# Tuning a minibinder against dihydroneopterin aldolase

The target was 7,8-dihydroneopterin aldolase, a folate biosynthesis enzyme, from a flowering plant. The site combined a short helix with neighbouring strands and loops.

Target sequence: MAGDGDEERPAMGGDKLILRGLQFHGFHGVKQEEKKLGQKFVVDVDAWMDLAAAGDSDDISHTVSYTDIYRIAKGVVEGPSRNLLESVAQSIAGTTLLEFPQISGVRVKVGKPHVAVQGVVDYLGVEILRRRQA

Starting 83-residue minibinder: GMTEKEKIKRLFELLEELKAIFKALVAAGNESEELFEEARKVIKEQVELLDEIEDEEAIERFKKKNAPAFLDDDFFRNFNRAI

Backbone model:
Amino acid sequence: MAGDGDEERPAMGGDKLILRGLQFHGFHGVKQEEKKLGQKFVVDVDAWMDLAAAGDSDDISHTVSYTDIYRIAKGVVEGPSRNLLESVAQSIAGTTLLEFPQISGVRVKVGKPHVAVQGVVDYLGVEILRRRQA
Amino acid sequence: GMTEKEKIKRLFELLEELKAIFKALVAAGNESEELFEEARKVIKEQVELLDEIEDEEAIERFKKKNAPAFLDDDFFRNFNRAI
């Protein structure tokens, strides 16, 4: 584990911002019904960043607003149609990291509750983890 | 055939028909294959109309009216089962 960039990445741990159960209507998918009529998507986001300064100061300028992360997720899920949930999740994570330098890592879960795929399932989705590069 | 205005009117009517079908499905315990087949026919016609309608503003109005229906848990569950 000596000397390359992967070995120096922080572990995904410590303080984080948590958003759970964000619901949006989006048009992602490969079926025409999905592309034309849309579906309900549920998004969870974890965003790792140091929260000590905000905790000590009670100053909103020392943290990242949940509303800003919500806006990113809303913009991606309600935005242009994508074929894959992997692409939706990647866009949310990548945009969050790009817009907020204080965030060292992002976990995104995107899913479709109550999907029928050769039967009845309660949930289908993806969960990805992205760390700030460099 | 149908004029552009008639297609748009039909598209909105089909949303109300789909809501009614899913209400009937809930009342029937979500087990009526006949009602699911009716829902599939409605959904198919909606897709066909959305391909044919050229008025982008009307399509956007439809999407804004259609999206809130999916906030109802029974609606989106039965929609997903139908497609």
């Amino acid at each position: 584990m000596a000397g390359d960039g992967d070995e120096e990445r922080p572990a995904m741990g410590g303080d984080k911002l948590i958003l759970r159960g964000l619901q949006f209507h989006g048009f992602h998918g490969v079926k025409q019904e999905e592309k034309k009529l849309g579906q309900k998507f549920v998004v969870d986001v974890d965003a790792w960043m140091d929260l000590a300064a905000a905790g000590d100061s009670d100053d909103i300028s020392h943290t990242v607003s949940y509303t800003d992360i919500y806006r990113i997720a809303k913009g991606v899920v309600e935005g242009p149609s994508r074929n894959l949930l992997e692409s939706v999740a990647q866009s949310i994570a990548g945009t969050t990291l790009l817009e907020f330098p204080q965030i060292s890592g992002v976990r995104v879960k995107v899913g479709k509750p109550h999907v029928a795929v050769q039967g009845v399932v309660d949930y289908l989705g993806v969960e990805i983890l992205r760390r700030r590069q460099a | 055939g149908m004029t552009e205005k008639e297609k748009i009117k039909r598209l909105f009517e089909l949303l109300e028909e789909l809501k009614a079908i899913f209400k009937a499905l809930v009342a029937a315990g979500n087990e009526s294959e006949e009602l699911f087949e009716e829902a599939r026919k409605v959904i198919k016609e909606q897709v066909e109309l959305l391909d044919e309608i050229e008025d982008e503003e009307a399509i956007e109005r439809f999407k804004k009216k259609n999206a809130p229906a999916f906030l109802d848990d029974d609606f989106f569950r039965n929609f997903n089962r139908a497609i």

The target's helix presented L37 beside the charged E33 and K36. Its strands contributed H25, Q39, K40 and P113, and its loops added F27, G38 and H114. The binder covered this surface with helices 2, 3 and 4.

All structures and binding outcomes here were computed predictions, not measurements. Mutations were always in the binder, and each variant was compared with its parent, the best design up to that point.

## 1. A67V, R77K, R81H

A67 in helix 3 rested on target H25. In helix 4, R77 hydrogen-bonded to target H114 and R81 grazed target A116. The set was predicted to be harmless but no improvement, so the parent stayed. V67 still met target H25, H81 remained peripheral, and K77 touched target H114 without the hydrogen bond, which suggested that bond was dispensable.

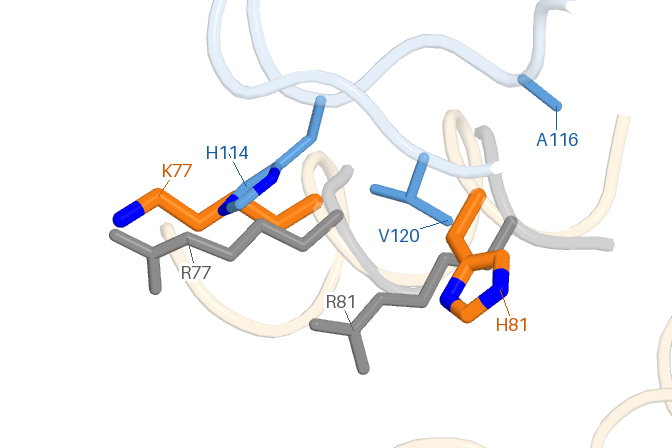
R81H and R77K near target H114, A116 and V120, with old side chains gray, new ones orange and target residues blue. Throughout, dashed lines are the polar contacts of just the one model drawn; the description keeps to bonds found in a majority of the models.

## 2. K63H, F76Q

K63 in helix 3 lay against target F27, and F76 in helix 4 against target K40 and P113. This pair was predicted to be helpful, and the variant became the parent. H63 kept the contact with target F27, while Q76 hydrogen-bonded to the backbone of target K40. Binder N80 also gained a bond to target Q39. Glutamine's amide may have suited the exposed strand backbone, which phenylalanine cannot pair with, although neither mutation was tested alone.

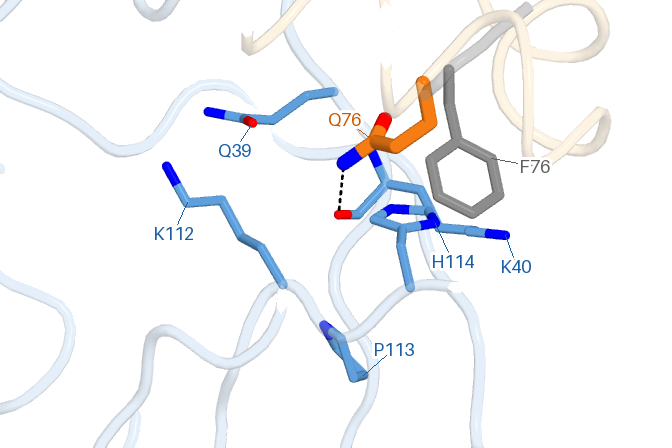
F76Q beside target Q39, K40, P113 and H114.

## 3. V47N, Q76T

V47 in helix 2 touched target E33 and K36, and Q76 bonded to the target's K40 backbone. The mutations were predicted to be very harmful and were dropped. N47 retained only target K36, while T76 left target K40 for H114. Binder N80 also switched its bond from target Q39 to the H114 backbone. Polar asparagine may have been a poor cover for the carbon stems of the target's charged side chains, but the rearranged helix 4 contacts could have contributed.

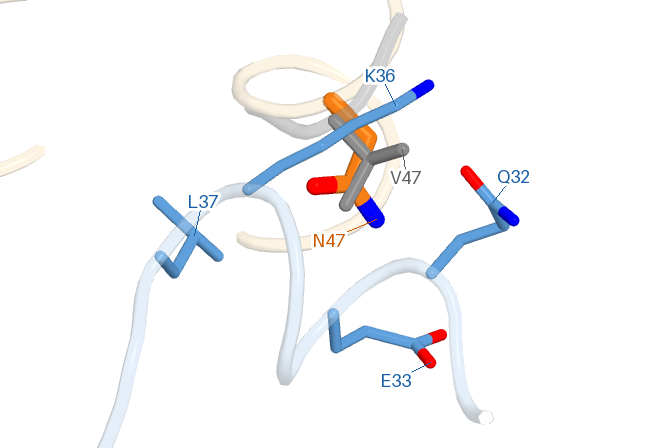
V47N facing target Q32, E33, K36 and L37.

## 4. D51E, N80Q

D51 in helix 2 formed a salt bridge with target K36, and N80 in helix 4 bonded to target Q39. Lengthening both was predicted to be neutral, leaving the parent in place. E51 only brushed target Q32 and K36, whereas Q80 kept its bond and reached target H114. Either the salt bridge mattered little or the new contact offset its loss.

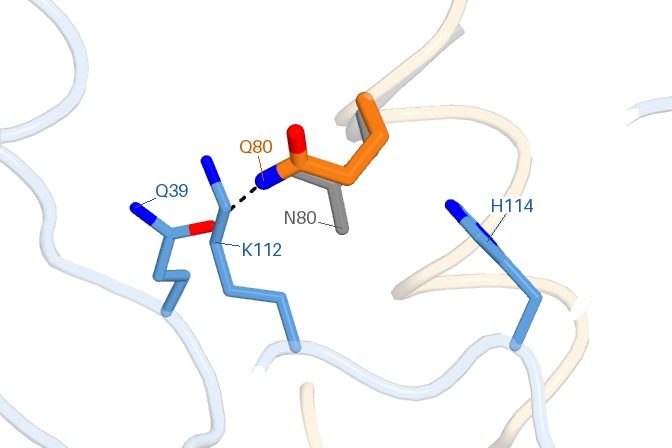
N80Q with target Q39, K112 and H114.

## 5. L50V, A67I

L50 in helix 2 spanned target K36 and L37, and A67 met target H25. The variant was predicted to be harmless, with no gain to carry forward. The shorter V50 lost target L37, but binder V47 picked it up, possibly compensating. I67 stayed on target H25, so there appeared to be room for a beta-branched side chain.

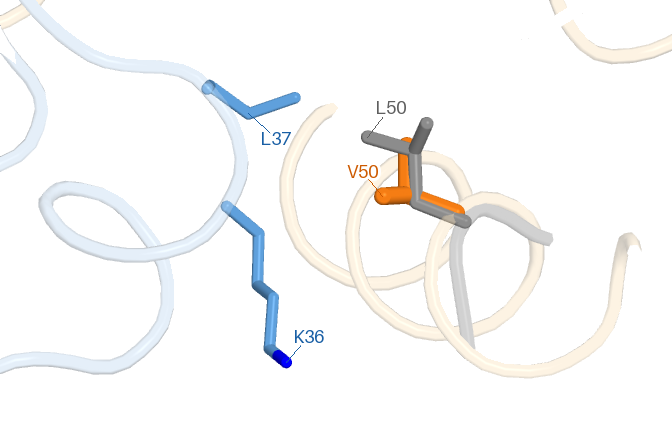
L50V next to target K36 and L37.

## 6. F70L, Q76S

F70 in helix 3 covered target H25, G38 and Q39, while Q76 bonded to the target's K40 backbone. Shrinking both was predicted to make little difference, and the parent was kept. L70 held only target H25, and S76 touched target K40 without bonding to it. New packing of binder L71 against target F24 and H25 may have made up for these losses.

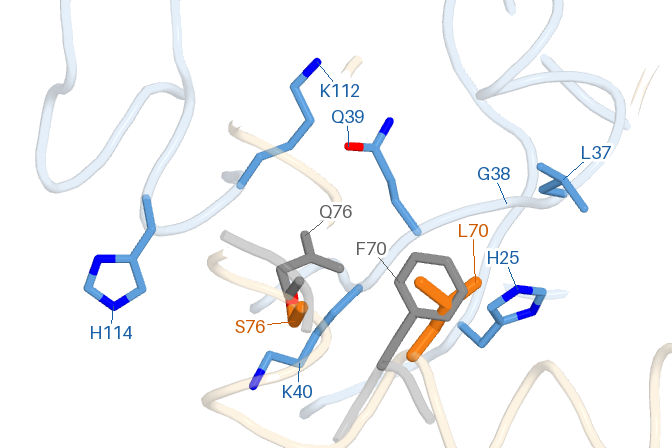
F70L and Q76S around target H25, G38, Q39 and K40.

## 7. A67L, D73M, R77E

A67 touched target H25. In helix 4, D73 paired with target K40 and contacted V115, which binder R77 just grazed. Predicted to be severely harmful, the combination was discarded. L67 remained on target H25, M73 moved to target H114, and E77 contacted target H114 and V120, with a main-chain bond to the former. Methionine cannot balance a lysine's charge, so the lost salt bridge was a plausible cause, though the other mutations could have shared the blame.

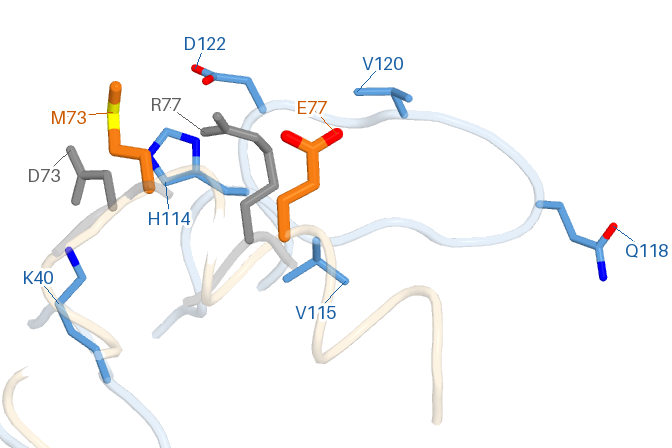
R77E and D73M near target K40, H114, V115 and V120.

## 8. I43Y, I83N

I43 in helix 2 leaned on target E33. The terminal I83 contacted target K31, E33 and E34, and its backbone bonded to that lysine. These changes were predicted to be harmful and were not kept. Y43 shifted to target L37, which binder L50 no longer reached. N83 preserved the backbone bond but packed only against target E33. The bulky tyrosine may have disturbed its neighbours, and asparagine offered less nonpolar surface.

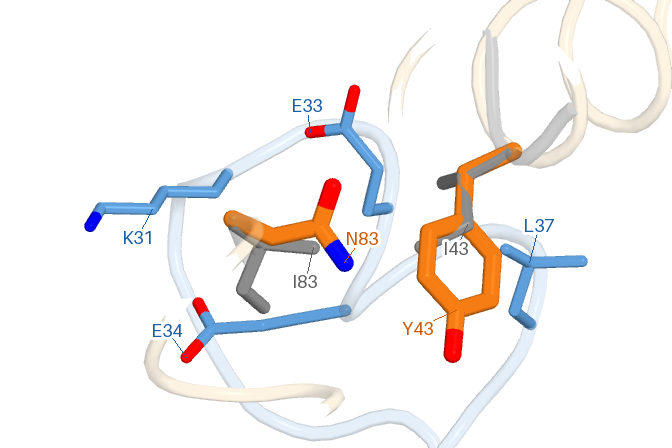
I83N and I43Y with target K31, E33, E34 and L37.

## 9. Q46L, F79Y, N80Q

Q46 in helix 2 touched target L37, F79 in helix 4 touched target E33 and L37, and N80 bonded to target Q39. Together the mutations were predicted to be helpful, and all three entered the parent.

L46 gave target L37 a hydrophobic partner. Y79 lay against target L37 and Q39 and hydrogen-bonded to the backbone of E33 and G38, a role suited to a ring with a hydroxyl. Q80 kept its bond and added target H114 and V115. Elsewhere, binder H63 gained a bond to the target's K36 backbone, while binder N66 lost its bond to target L37. Since N80Q had been neutral alongside D51E, Q46L and F79Y seemed the likelier contributors, but neither was isolated.

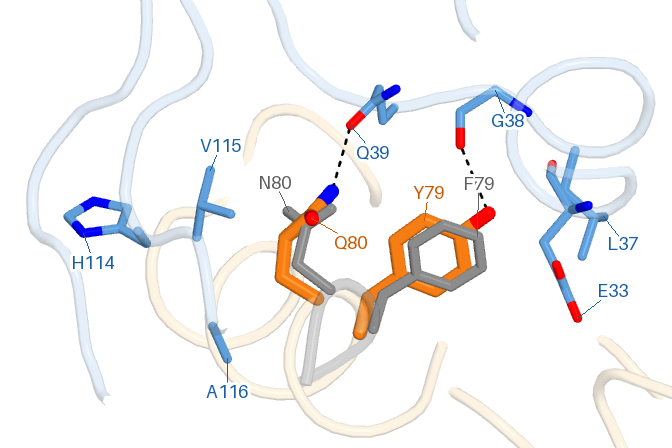
F79Y and N80Q among target E33, L37, G38, Q39, H114 and V115.

## 10. F62M, F70M, Y79L

F62 in helix 3, F70 and Y79 all contacted target L37, with Y79 also bonding to the target's backbone. Replacing these rings was predicted to be harmful, so the parent stood. M62 had no lasting contact, M70 kept target H25 and G38, and L79 merely skimmed target G38 and Q39. The cost probably came from uncovering target L37 and losing the tyrosine's hydrogen bonds.

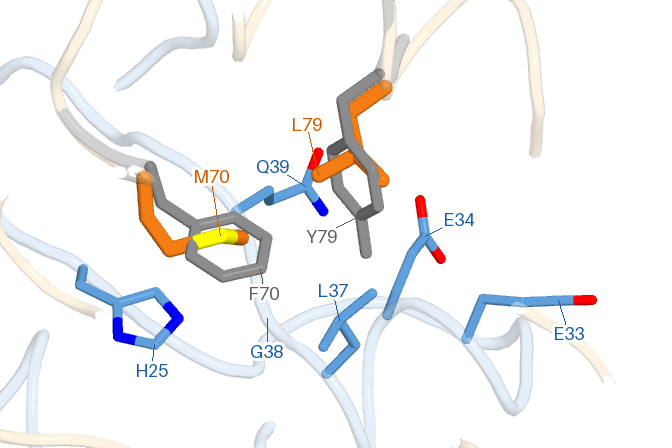
F70M and Y79L beside target H25, E33, L37, G38 and Q39.

## 11. F70W, Q80F, I83N

F70 covered target H25, L37 and G38, Q80 bonded to target Q39, and I83 touched target E33. This variant was predicted to be strongly harmful and was set aside. W70 gained a hydrogen bond to target H25 and N83 stayed on target E33, but F80 could not bond to target Q39. Binder I43, V47 and F62 each lost a contact with the target's helix, hinting that the larger rings had shifted the fit.

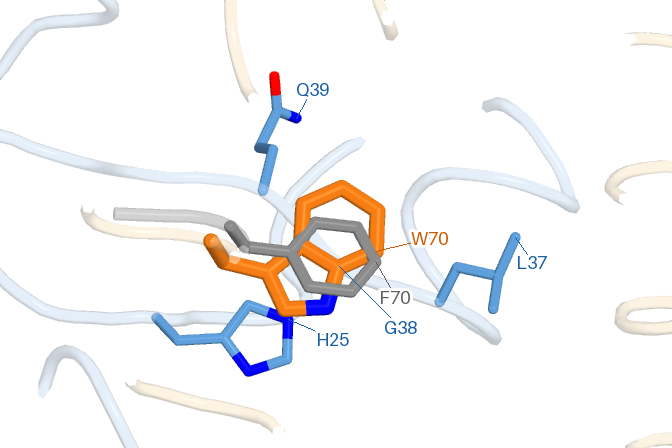
F70W against target H25, L37, G38 and Q39.

## 12. N30G, D51E

N30 sat in a binder loop with no persistent target contact, while D51 paired with target K36. The mutations were predicted to be harmless, but did not displace the parent. G30 stayed off the interface. E51 traded the salt bridge for packing against target K36 and a hydrogen bond to target Q32, apparently an even exchange.

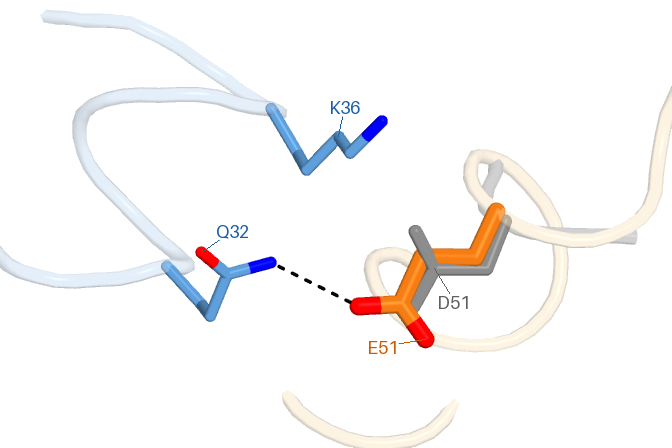
D51E near target Q32 and K36.

## 13. I43V, D51E

I43 contacted target E33, and D51 again started from its salt bridge to target K36. The predicted effect was neutral, and neither mutation was retained. V43 still reached target E33, and E51 again bonded to target Q32. A smaller aliphatic residue seemed sufficient at binder position 43.

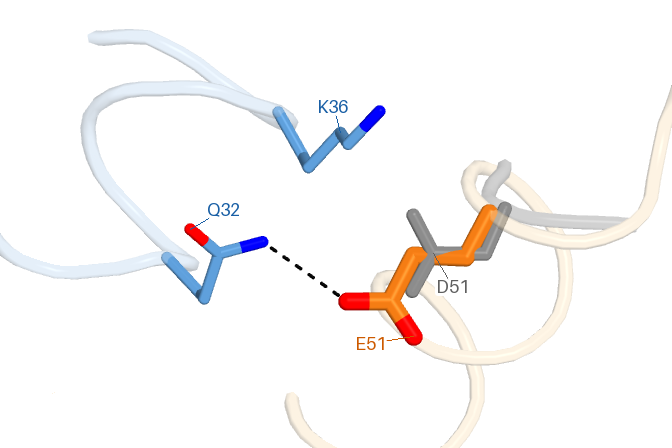
D51E alongside target Q32 and K36.

## 14. H63D, A67L, Q80M

H63 touched target F27 and bonded to the target's K36 backbone, A67 met target H25, and Q80 bonded to target Q39. The trio was predicted to be very harmful and went no further. D63 hardly reached its former partners, and M80 touched target Q39 and H114 without a hydrogen bond. L67 stayed on target H25, but binder L71 lost target Q23 and F24. Missing polar bonds, crowding by leucine, or both could have been responsible.

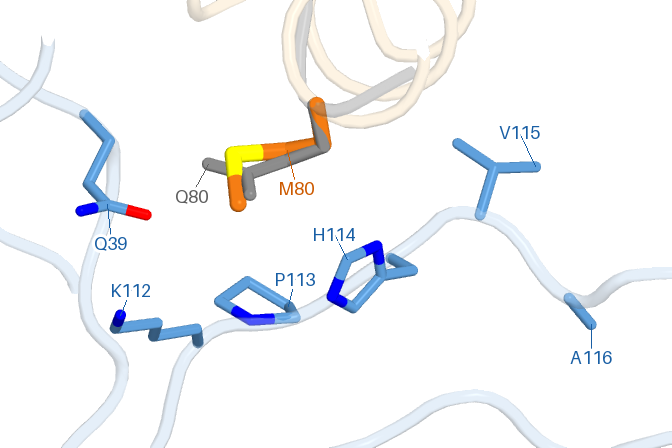
Q80M near target Q39, H114 and V115.

## 15. A67Q, F70E, Y79Q

A67 and F70 shared target H25, while F70 and Y79 both engaged target L37 and G38. These polar replacements were predicted to be highly harmful and were rejected. The binder could not be placed reliably, so its new contacts were unknown. Removing both rings and putting a charge near an exposed leucine plausibly undermined the hydrophobic centre of the interface.

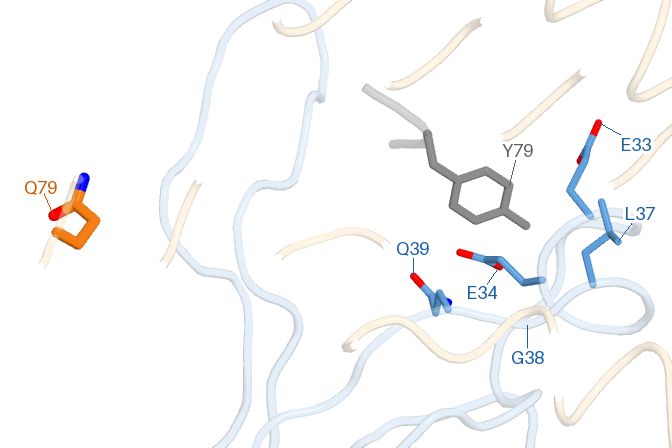
Y79Q overlaid on the parent's pose, with target E33, E34, L37, G38 and Q39.

## 16. E57D, E60R

Neither of these helix 3 glutamates made sustained contact with the target. Changing them was predicted to be harmless, and the parent remained. D57 and R60 were equally uninvolved, probably explaining why even a charge reversal had little effect.

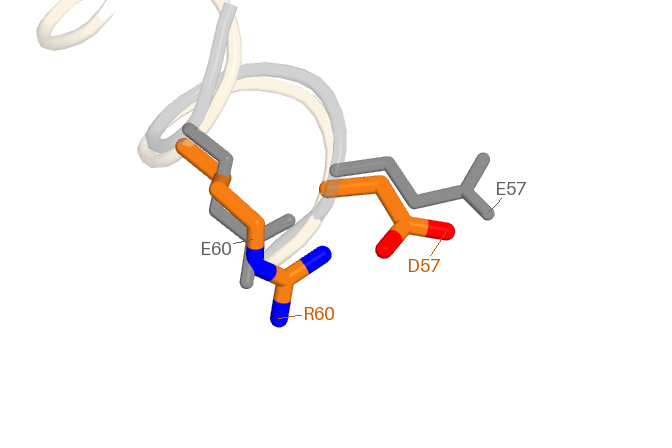
E57D and E60R, with no target residue close enough to draw.

## 17. Q76Y, Q80M, A82V

In helix 4, Q76 bonded to the backbone of target K40 and P113, Q80 bonded to target Q39, and A82 had no regular partner. The variant was predicted to be severely harmful and was dropped. Y76 kept its packing but lost the bond to target P113, M80 touched only target H114, and V82 stayed clear. Binder H63 also lost its bond to target K36. As in the other variants with a nonpolar residue at position 80, losing the amide may have hurt, though it never changed alone.

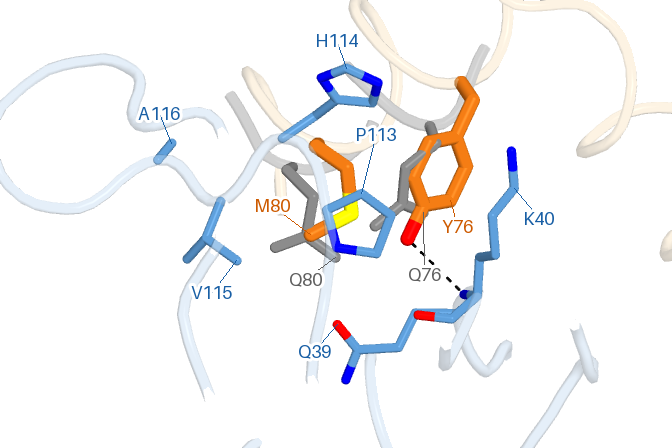
Q76Y and Q80M by target Q39, K40, P113 and H114.

## 18. E31K, F36Y

Binder E31, in a loop, and binder F36, in helix 2, both lacked stable target contacts. The pair was predicted to be neutral and was not adopted. Neither replacement engaged the target, the likely reason that so little changed.

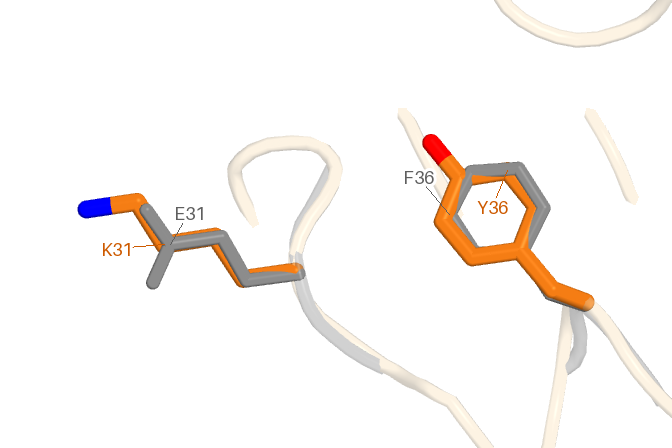
Binder mutations E31K and F36Y, with no target residue near enough to show.

## The final design and what the target favored

Variant 9 was the best design, carrying Q46L, K63H, F76Q, F79Y and N80Q. It was predicted to bind far better than the start, with a confidently modelled interface.

Final sequence: GMTEKEKIKRLFELLEELKAIFKALVAAGNESEELFEEARKVIKELVELLDEIEDEEAIERFHKKNAPAFLDDDFQRNYQRAI

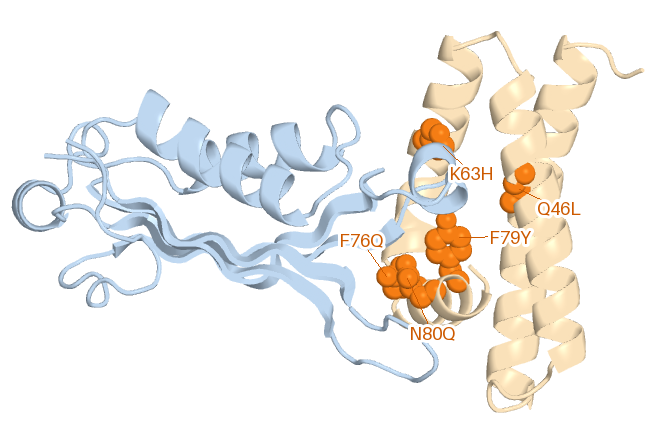
The final complex, with the target pale blue, the binder pale orange and side chains that differ from the start as orange spheres.

The predictions favored a hydrophobic collar around target L37, built from binder L46, L50, F62, F70 and Y79, with aliphatic residues at positions 43 and 47 along the target's helix. They also favored hydrogen bonds around that collar: H63, Q76 and Y79 to the target's backbone, and an amide at position 80 to target Q39. Binder D73 supplied the countercharge for target K40.

Some binder positions had slack: I43V, L50V, D51E, valine or isoleucine at 67, and F70L with Q76S all appeared in neutral variants, as did changes away from the interface. The predictions disfavored sets that stripped several central rings, made position 80 nonpolar, put asparagine at 47 or 83, or included I43Y, H63D, A67L or D73M. Because mutations always came in groups, those warnings applied most firmly to the combinations tested.